Side-chain replacements in a minibinder against a C-type cytochrome

The target was a C-type cytochrome from Alphaproteobacteria.

Target sequence: MPLAERIKLCGACHGEDGNSRTPNIPSLAGQPEFFLVNQLFLFREGVRKVPGMSELTAGLKDDDLVALAKHFAALEAKPSKEAIDPASAKRGAALAEPMRCASCHLPSLTGQEQMPRLAKQRIDYLIHSMTQFRDDARSGADTQMSNVLIGVSDDDIAALAHYASSR

Starting binder sequence: SRAERYRKLYRRLFKEKYPEAAEKVKGEISEEDADRMLDALDKGGMKDPQARNLMAHFLNIYKYLRRRD

A model of the two together, with the target as the first chain:
Amino acid sequence: MPLAERIKLCGACHGEDGNSRTPNIPSLAGQPEFFLVNQLFLFREGVRKVPGMSELTAGLKDDDLVALAKHFAALEAKPSKEAIDPASAKRGAALAEPMRCASCHLPSLTGQEQMPRLAKQRIDYLIHSMTQFRDDARSGADTQMSNVLIGVSDDDIAALAHYASSR
Amino acid sequence: SRAERYRKLYRRLFKEKYPEAAEKVKGEISEEDADRMLDALDKGGMKDPQARNLMAHFLNIYKYLRRRD
């Protein structure tokens, strides 16, 4: 399958411009290239399992992973269309500072290398993802996010998600 | 193996930007060697903080994959 057709398949769920308008489907635009390569690798190899993603990544060659990652990494990230709750975002900012989110994801929360962009990401996806890390419901080799989120309440996760998405 | 595919992909992607990191993973790495390398990184084994973070990330995934290969 040509690369352009693979990109269209990704865009059917993640948005043609890489900015998702589908609940619980993350935006890919402006993500760090290596983060995208790493996630596609983990999906292809069965380490990370999400219905649809595991099937669509099966059989991709390494060159395909890199080409897809380069494409979406070069797209412009745009704000999520979800409504930001300003009180939640303010509370989330206060939580994020002592948790040191910016030390890995950068002060702008735009991410780098293996650490994803959190800024402008969908709120519902951020909540789902942080909940999975906290509850150790996402198998994989990297437990650093799981450790950061130990003991963080559902309300605090929601506040963090509103804060990060608002950036 | 999945671990070896990951090692080769990591090396390919970072050979130019982080040559010191890429050099340290040019060959197969036993779990024991990976543990030693992680310990050395905690003790400041590489100057570049981003290269250290990338290497630690790589070693943790590589070990996970080796145990399941």

All structures and binding outcomes described here were predicted by computation rather than measured.

1. The variant R12D+K17N scored about level with the starting design, which remained the incumbent. In binder helix 1, R12 had formed a salt bridge with target D63, and K17 with target E113. Neither D12 nor N17 kept a lasting contact with the target. The unchanged outcome suggested that these charge pairs contributed little here, as is common for salt bridges exposed to water.

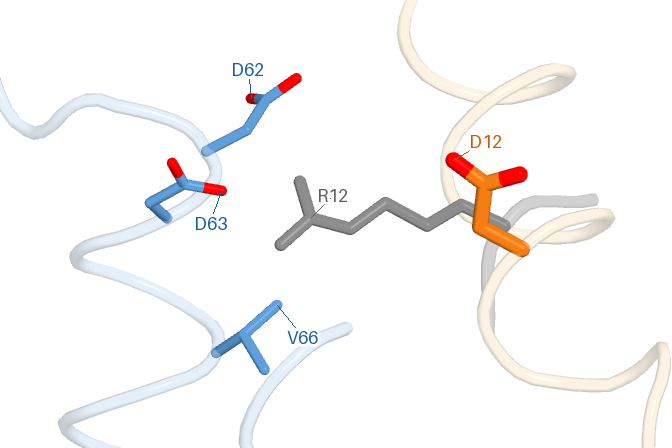
Binder replacement R12D is shown with target D62, D63 and V66, with the old side chain gray, the new one orange and the target residues blue. Here and below, any dashes link polar atoms that lie close in one sampled model; the description keeps to bonds found in a majority of the models.

2. Predicted affinity increased with R2S+Y10F, and this variant became the incumbent. In a binder loop, R2 had hydrogen-bonded to the backbone of target E45, and S2 still hydrogen-bonded to that residue. In helix 1, Y10 had only grazed target F34, whereas F10 rested against it. Binder K17 also reached target F34 as binder F14 and H57 drew away. Removing the tyrosine hydroxyl may have suited this nonpolar ring, although neither replacement was tested alone.

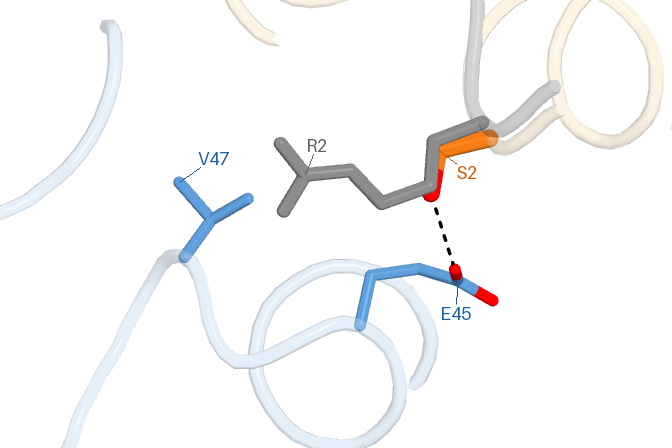
Binder replacement R2S is shown with target E45 and V47.

3. F10D+R68W scored far below the incumbent. Binder F10 had lain against target F34, and R68, in helix 4, against target V47. The variant could not be placed reliably on the target, so its contacts were unknown. Putting a carboxylate beside an aromatic ring, where it would have to shed water, was a plausible cause, but the bulky tryptophan could also have contributed.

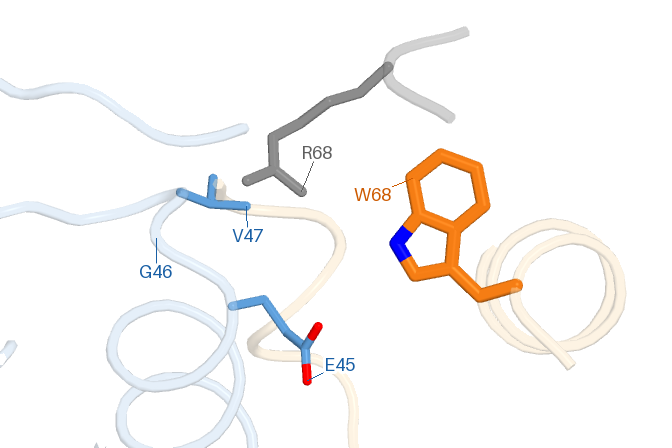
Binder replacement R68W is shown with target E45, G46 and V47, with the variant laid onto the earlier design's pose.

4. The calculation strongly disfavored R5H+L9Y+F14V, all in helix 1. Binder R5 had touched target F41 and formed a salt bridge with target E45, despite the like charge of target R44 nearby. Binder L9 had met target V37 and D62, while binder F14 only brushed target F34. No dependable bound structure emerged. Tyrosine may have been too large for position 9, though its effect could not be separated from the others.

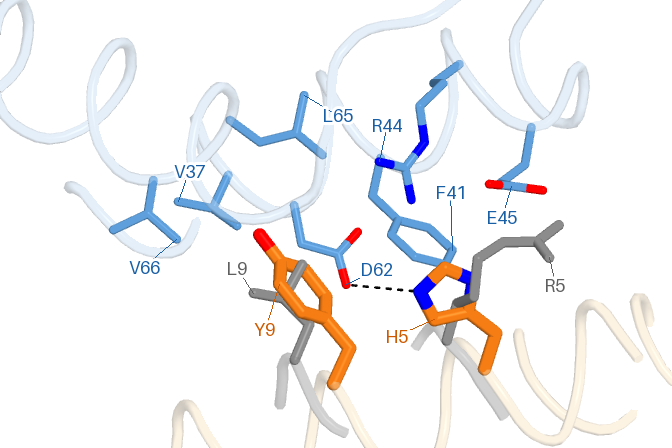
Binder replacements L9Y and R5H are shown with target V37, F41, R44, E45, D62, L65 and V66.

5. L9I+L65M left predicted affinity essentially unchanged and was not kept. Binder I9 retained the leucine's contact with target D62 but exchanged target V37 for F41. In helix 4, binder L65 had touched target F41, and the longer methionine also reached target E45 and V47. Meanwhile, binder R5 left target F41 and moved its salt bridge from target E45 to D62. These similar hydrophobic side chains seemed to redistribute contacts without a net gain.

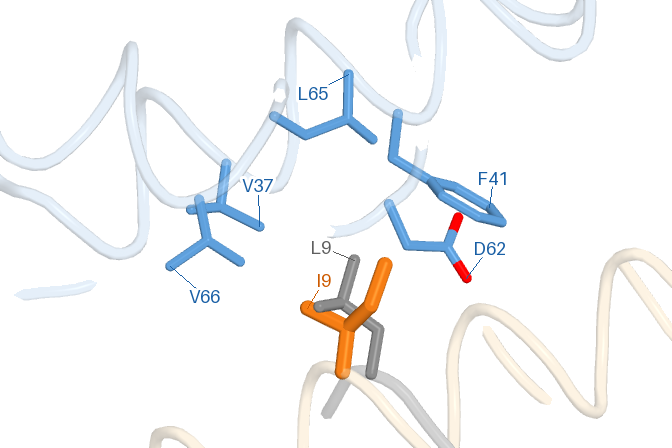
Binder replacement L9I is shown with target V37, F41, D62, L65 and V66.

6. S2K was neither favored nor disfavored by the calculation, so serine stayed. Binder S2 had touched and hydrogen-bonded to target E45, and lysine bonded to that residue's backbone, much as the original arginine had. Binder R68 lost its contact with target V47. Position 2 appeared to accept short or long polar side chains, with no evident reward for positive charge.

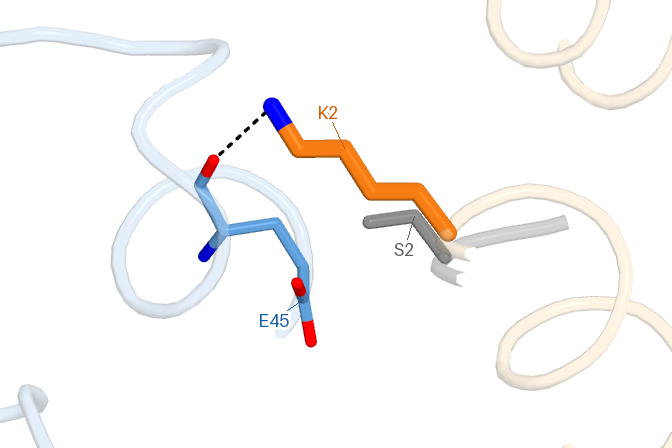
Binder replacement S2K is shown with target E45.

7. Y6F+L54A scored on a par with the incumbent and was set aside. Without its hydroxyl, binder F6 in helix 1 lost the hydrogen bond to target N38, though it touched target N38 and F41. In helix 4, L54 had contacted target F34, E113 and Q114. Alanine stayed against F34 and made a backbone hydrogen bond to Q114, while binder N53 lost its own. Either both replacements were tolerated or their effects cancelled.

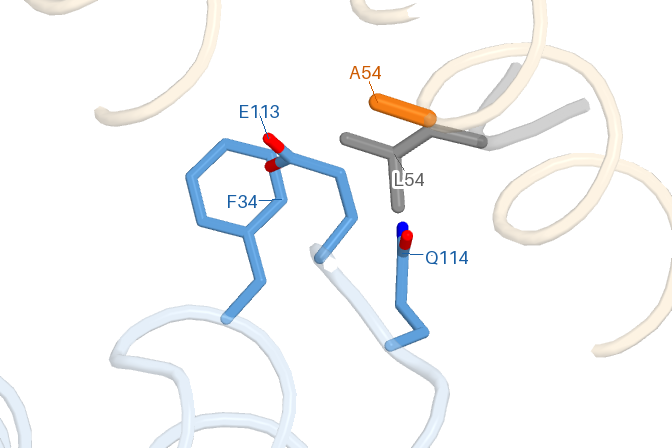
Binder replacement L54A is shown with target F34, E113 and Q114.

8. By the model, K24I+I29L was more likely to bind, and it became the incumbent. Neither position 24, in helix 2, nor position 29, in a loop, engaged the target consistently before or after. Elsewhere, binder F14 and H57 regained target F34, while binder K17 left it and binder Y18 lost its hydrogen bond to target E113. Direct contacts did not explain the gain, which may have come from adjustments within the binder's fold.

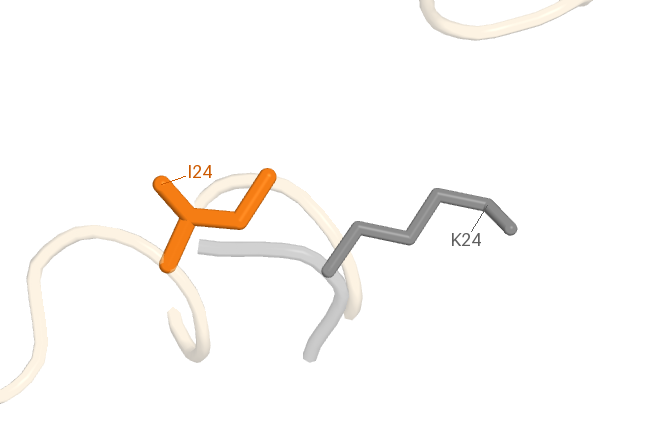
Binder replacement K24I is shown with the old binder laid onto the new pose and no target residue close enough to be drawn.

9. Predicted affinity decreased sharply with L9W+R68Y. In the incumbent, binder L9 had nestled against target V37 and F41, and binder R68 had hydrogen-bonded to the backbone of target E45. The variant's position on the target was too uncertain to assign contacts. Together with variant 4, this suggested that position 9 lacked room for an aromatic ring, although both variants carried other replacements.

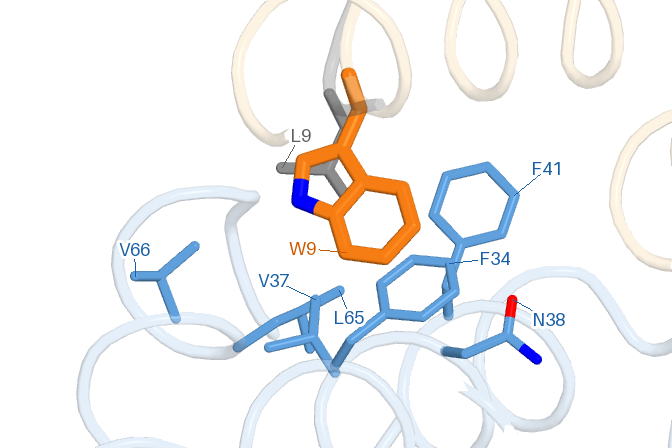
Binder replacement L9W is shown with target F34, V37, N38, F41, L65 and V66.

10. R12K+R68K was inferior to the incumbent by the score. Binder K12 preserved the salt bridge with target D63, and binder K68 preserved the hydrogen bond to the backbone of target E45 while also touching target V47. The contacts thus offered no clear explanation. Arginine's broad guanidinium group may have provided better bonding geometry than lysine's amine at one of these sites.

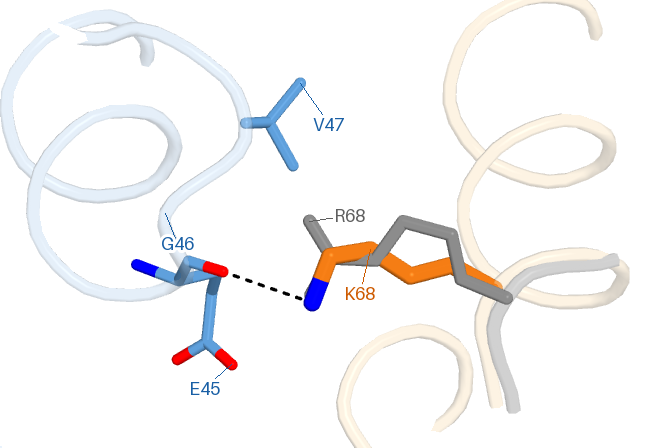
Binder replacement R68K is shown with target E45, G46 and V47.

11. K15E+R68Q scored below the incumbent. Position 15, in helix 1, had no persistent partner on the target with either charge. At position 68, the shorter, neutral glutamine gave up the arginine's hydrogen bond to the backbone of target E45. That loss may have mattered, but both replacements also shifted the binder's charge in the negative direction, a possible drawback against a site rich in acidic residues.

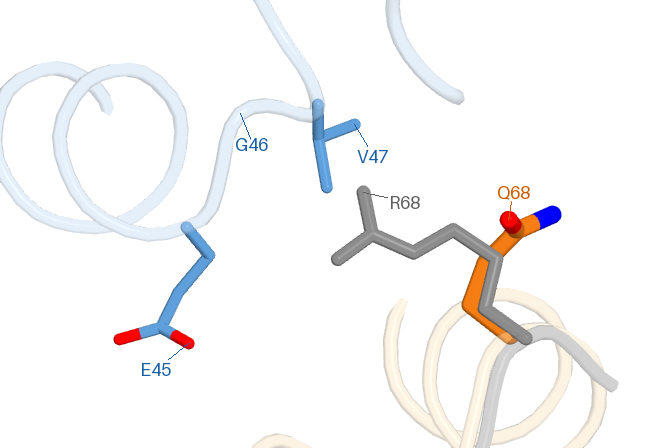
Binder replacement R68Q is shown with target E45, G46 and V47.

12. With L54N+I61S, both in helix 4, the design was less likely to bind, by the model. Binder N54 kept the leucine's contact with target F34 and added a hydrogen bond to target E113, but S61 lost the isoleucine's contact with target A141. The backbone hydrogen bond from binder N53 to target Q114 also disappeared. The new polar interaction apparently did not make up for these losses and the reduced nonpolar surface.

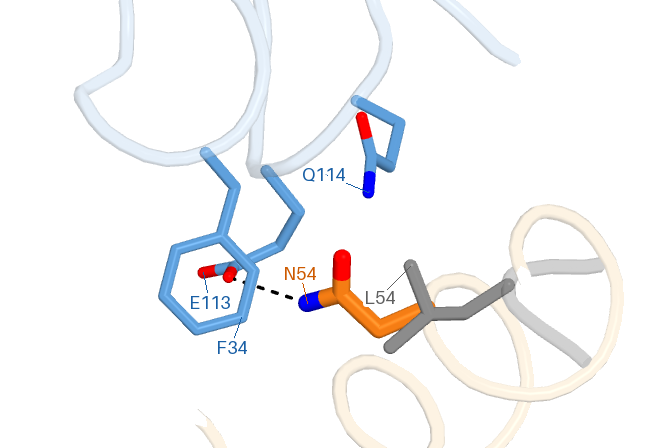
Binder replacement L54N is shown with target F34, E113 and Q114.

13. L13F+R68Y roughly tied with the incumbent by the score and was not carried forward. In helix 1, L13 had touched target F34 and V37, and phenylalanine extended this to target E33 and V66. However, binder L54 and H57 lost target F34, and Y68 lacked the arginine's bond to the backbone of target E45. Gains and losses may have balanced. Because R68Y was tolerated here, L9W became the likelier cause of the decrease in variant 9.

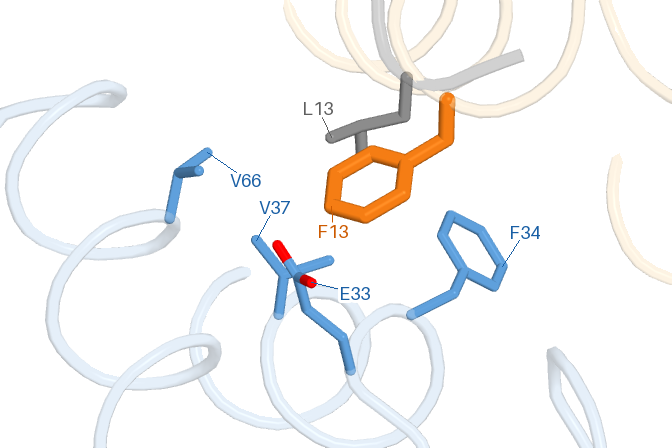
Binder replacement L13F is shown with target E33, F34, V37 and V66.

14. G45E, in a binder loop, decreased predicted affinity. Neither the glycine nor the glutamate held a contact with the target, so the interface did not account for the result. Glycine can adopt backbone angles that strain other residues, and the loop may have needed that freedom. The added negative charge was another possible cause.

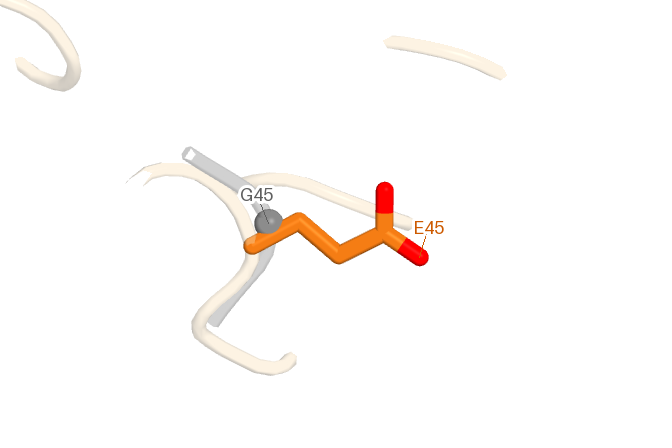
Binder replacement G45E is shown with no target residue close enough to be drawn.

15. R5Q+R12L was disfavored by the calculation. In the incumbent, binder R5 had formed a salt bridge with target D62, and binder R12 with target D63. Glutamine kept only the contact with target F41, and leucine found no stable partner. Since the bridge from position 12 had been lost without evident cost in variant 1, the loss at position 5 was the more likely explanation, though it was not isolated.

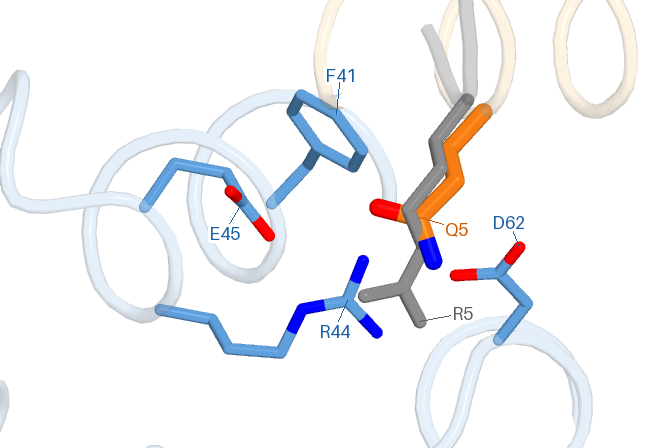
Binder replacement R5Q is shown with target F41, R44, E45 and D62.

16. V25I+M55L+I61T scored above the incumbent and took its place. Positions 25, in helix 2, and 55, in helix 4, made no sustained target contact in either design. Binder I61 had rested on target A141, whereas T61 only skimmed target L42 and A141. Elsewhere, binder L9 regained target D62, binder Y18 recovered its hydrogen bond to target E113, and binder Y64 reached target G140. The helices may have settled into a better fit, but no single replacement could be credited.

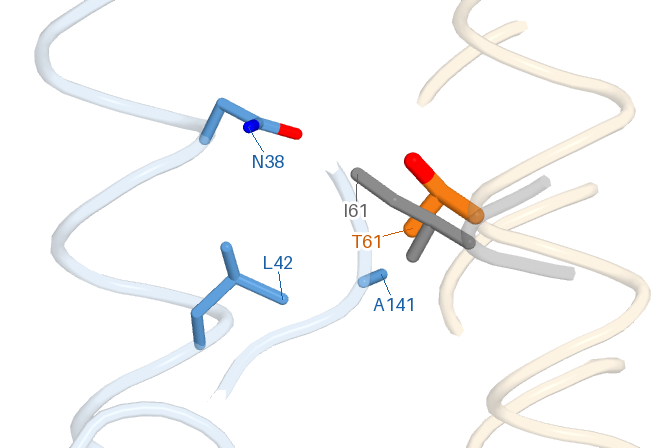
Binder replacement I61T is shown with target N38, L42 and A141.

17. R12E+L13T was far inferior by the score. Binder E12 lost the arginine's salt bridge with target D63. Binder L13 had spanned target F34, V37 and V66, but threonine reached only F34. The salt bridge from binder R5 to target E45 and the hydrogen bond from binder Y18 to target E113 vanished too. An acidic residue at position 12 had been tolerated in variant 1, so the reduced hydrophobic coverage at position 13 probably mattered more.

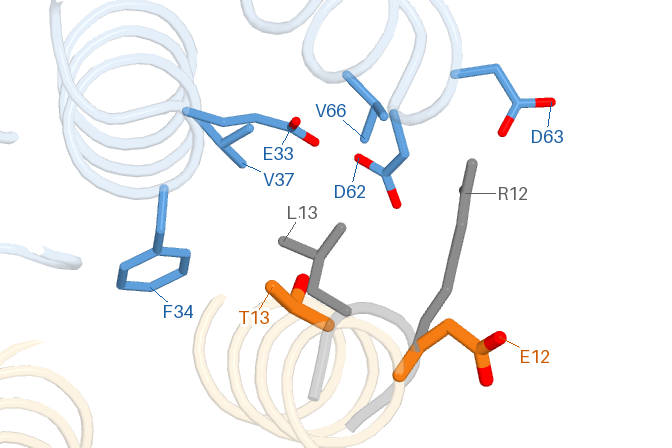
Binder replacements L13T and R12E are shown with target E33, F34, V37, D62, D63 and V66.

18. The calculation favored L54A, and the variant became the incumbent. Binder L54 had lain against target F34 and Q114. Alanine instead touched target E113 and took over from binder N53 in making a backbone hydrogen bond to target Q114, which binder F10 now also reached. The smaller side chain may have let this target loop approach more closely. The same replacement had brought no gain in variant 7, perhaps because Y6F offset it or because the rest of the binder differed.

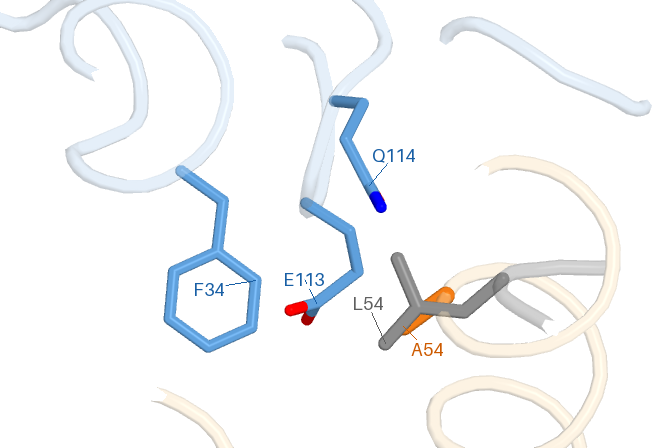
Binder replacement L54A is shown with target F34, E113 and Q114.

Variant 18 was the best design overall, carrying R2S+Y10F+K24I+V25I+I29L+L54A+M55L+I61T. Its predicted affinity was far above that of the starting design, and its interface was modelled with confidence.

Final binder sequence: SSAERYRKLFRRLFKEKYPEAAEIIKGELSEEDADRMLDALDKGGMKDPQARNALAHFLNTYKYLRRRD

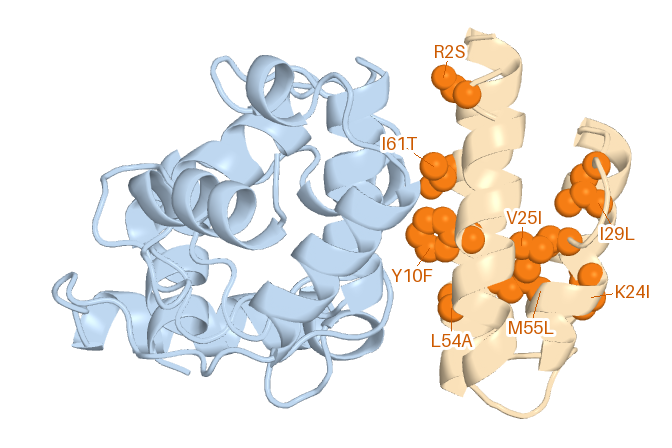
The whole final complex is shown with the target pale blue, the binder pale orange and the side chains that differ from the start as orange spheres.

The predictions favored a binder whose helix 1 covered target F34, V37 and F41 with hydrophobic side chains: leucine or isoleucine at position 9, phenylalanine at 10 and 14, and leucine or phenylalanine at 13. Polar groups bordered this patch. Binder Y6 hydrogen-bonded to target N38, binder S2 and R5 engaged target E45, binder R12 paired with target D63, and binder K17 and Y18 met target E113. Of the charged residues, R5 seemed more important than R12 or K17.

In helix 4, the predictions favored a small alanine at position 54 beside target E113 and Q114, the only gain traced to a single replacement. Binder H57 hydrogen-bonded to target D142, binder T61 and Y64 covered target A141, and binder Y64, L65 and R68 gathered around target V47. Aliphatic replacements away from the interface, at binder positions 24, 25, 29 and 55, also accompanied gains.

The calculation disfavored glutamate in place of binder G45. It also disfavored variants with an aromatic ring at position 9, aspartate at 10, threonine at 13, glutamine at 5 or 68, lysine at both 12 and 68, or asparagine at 54 with serine at 61, though these were tested only in combinations. The largest predicted losses came in variants that put polar side chains into the hydrophobic face of helix 1 or added bulk at position 9.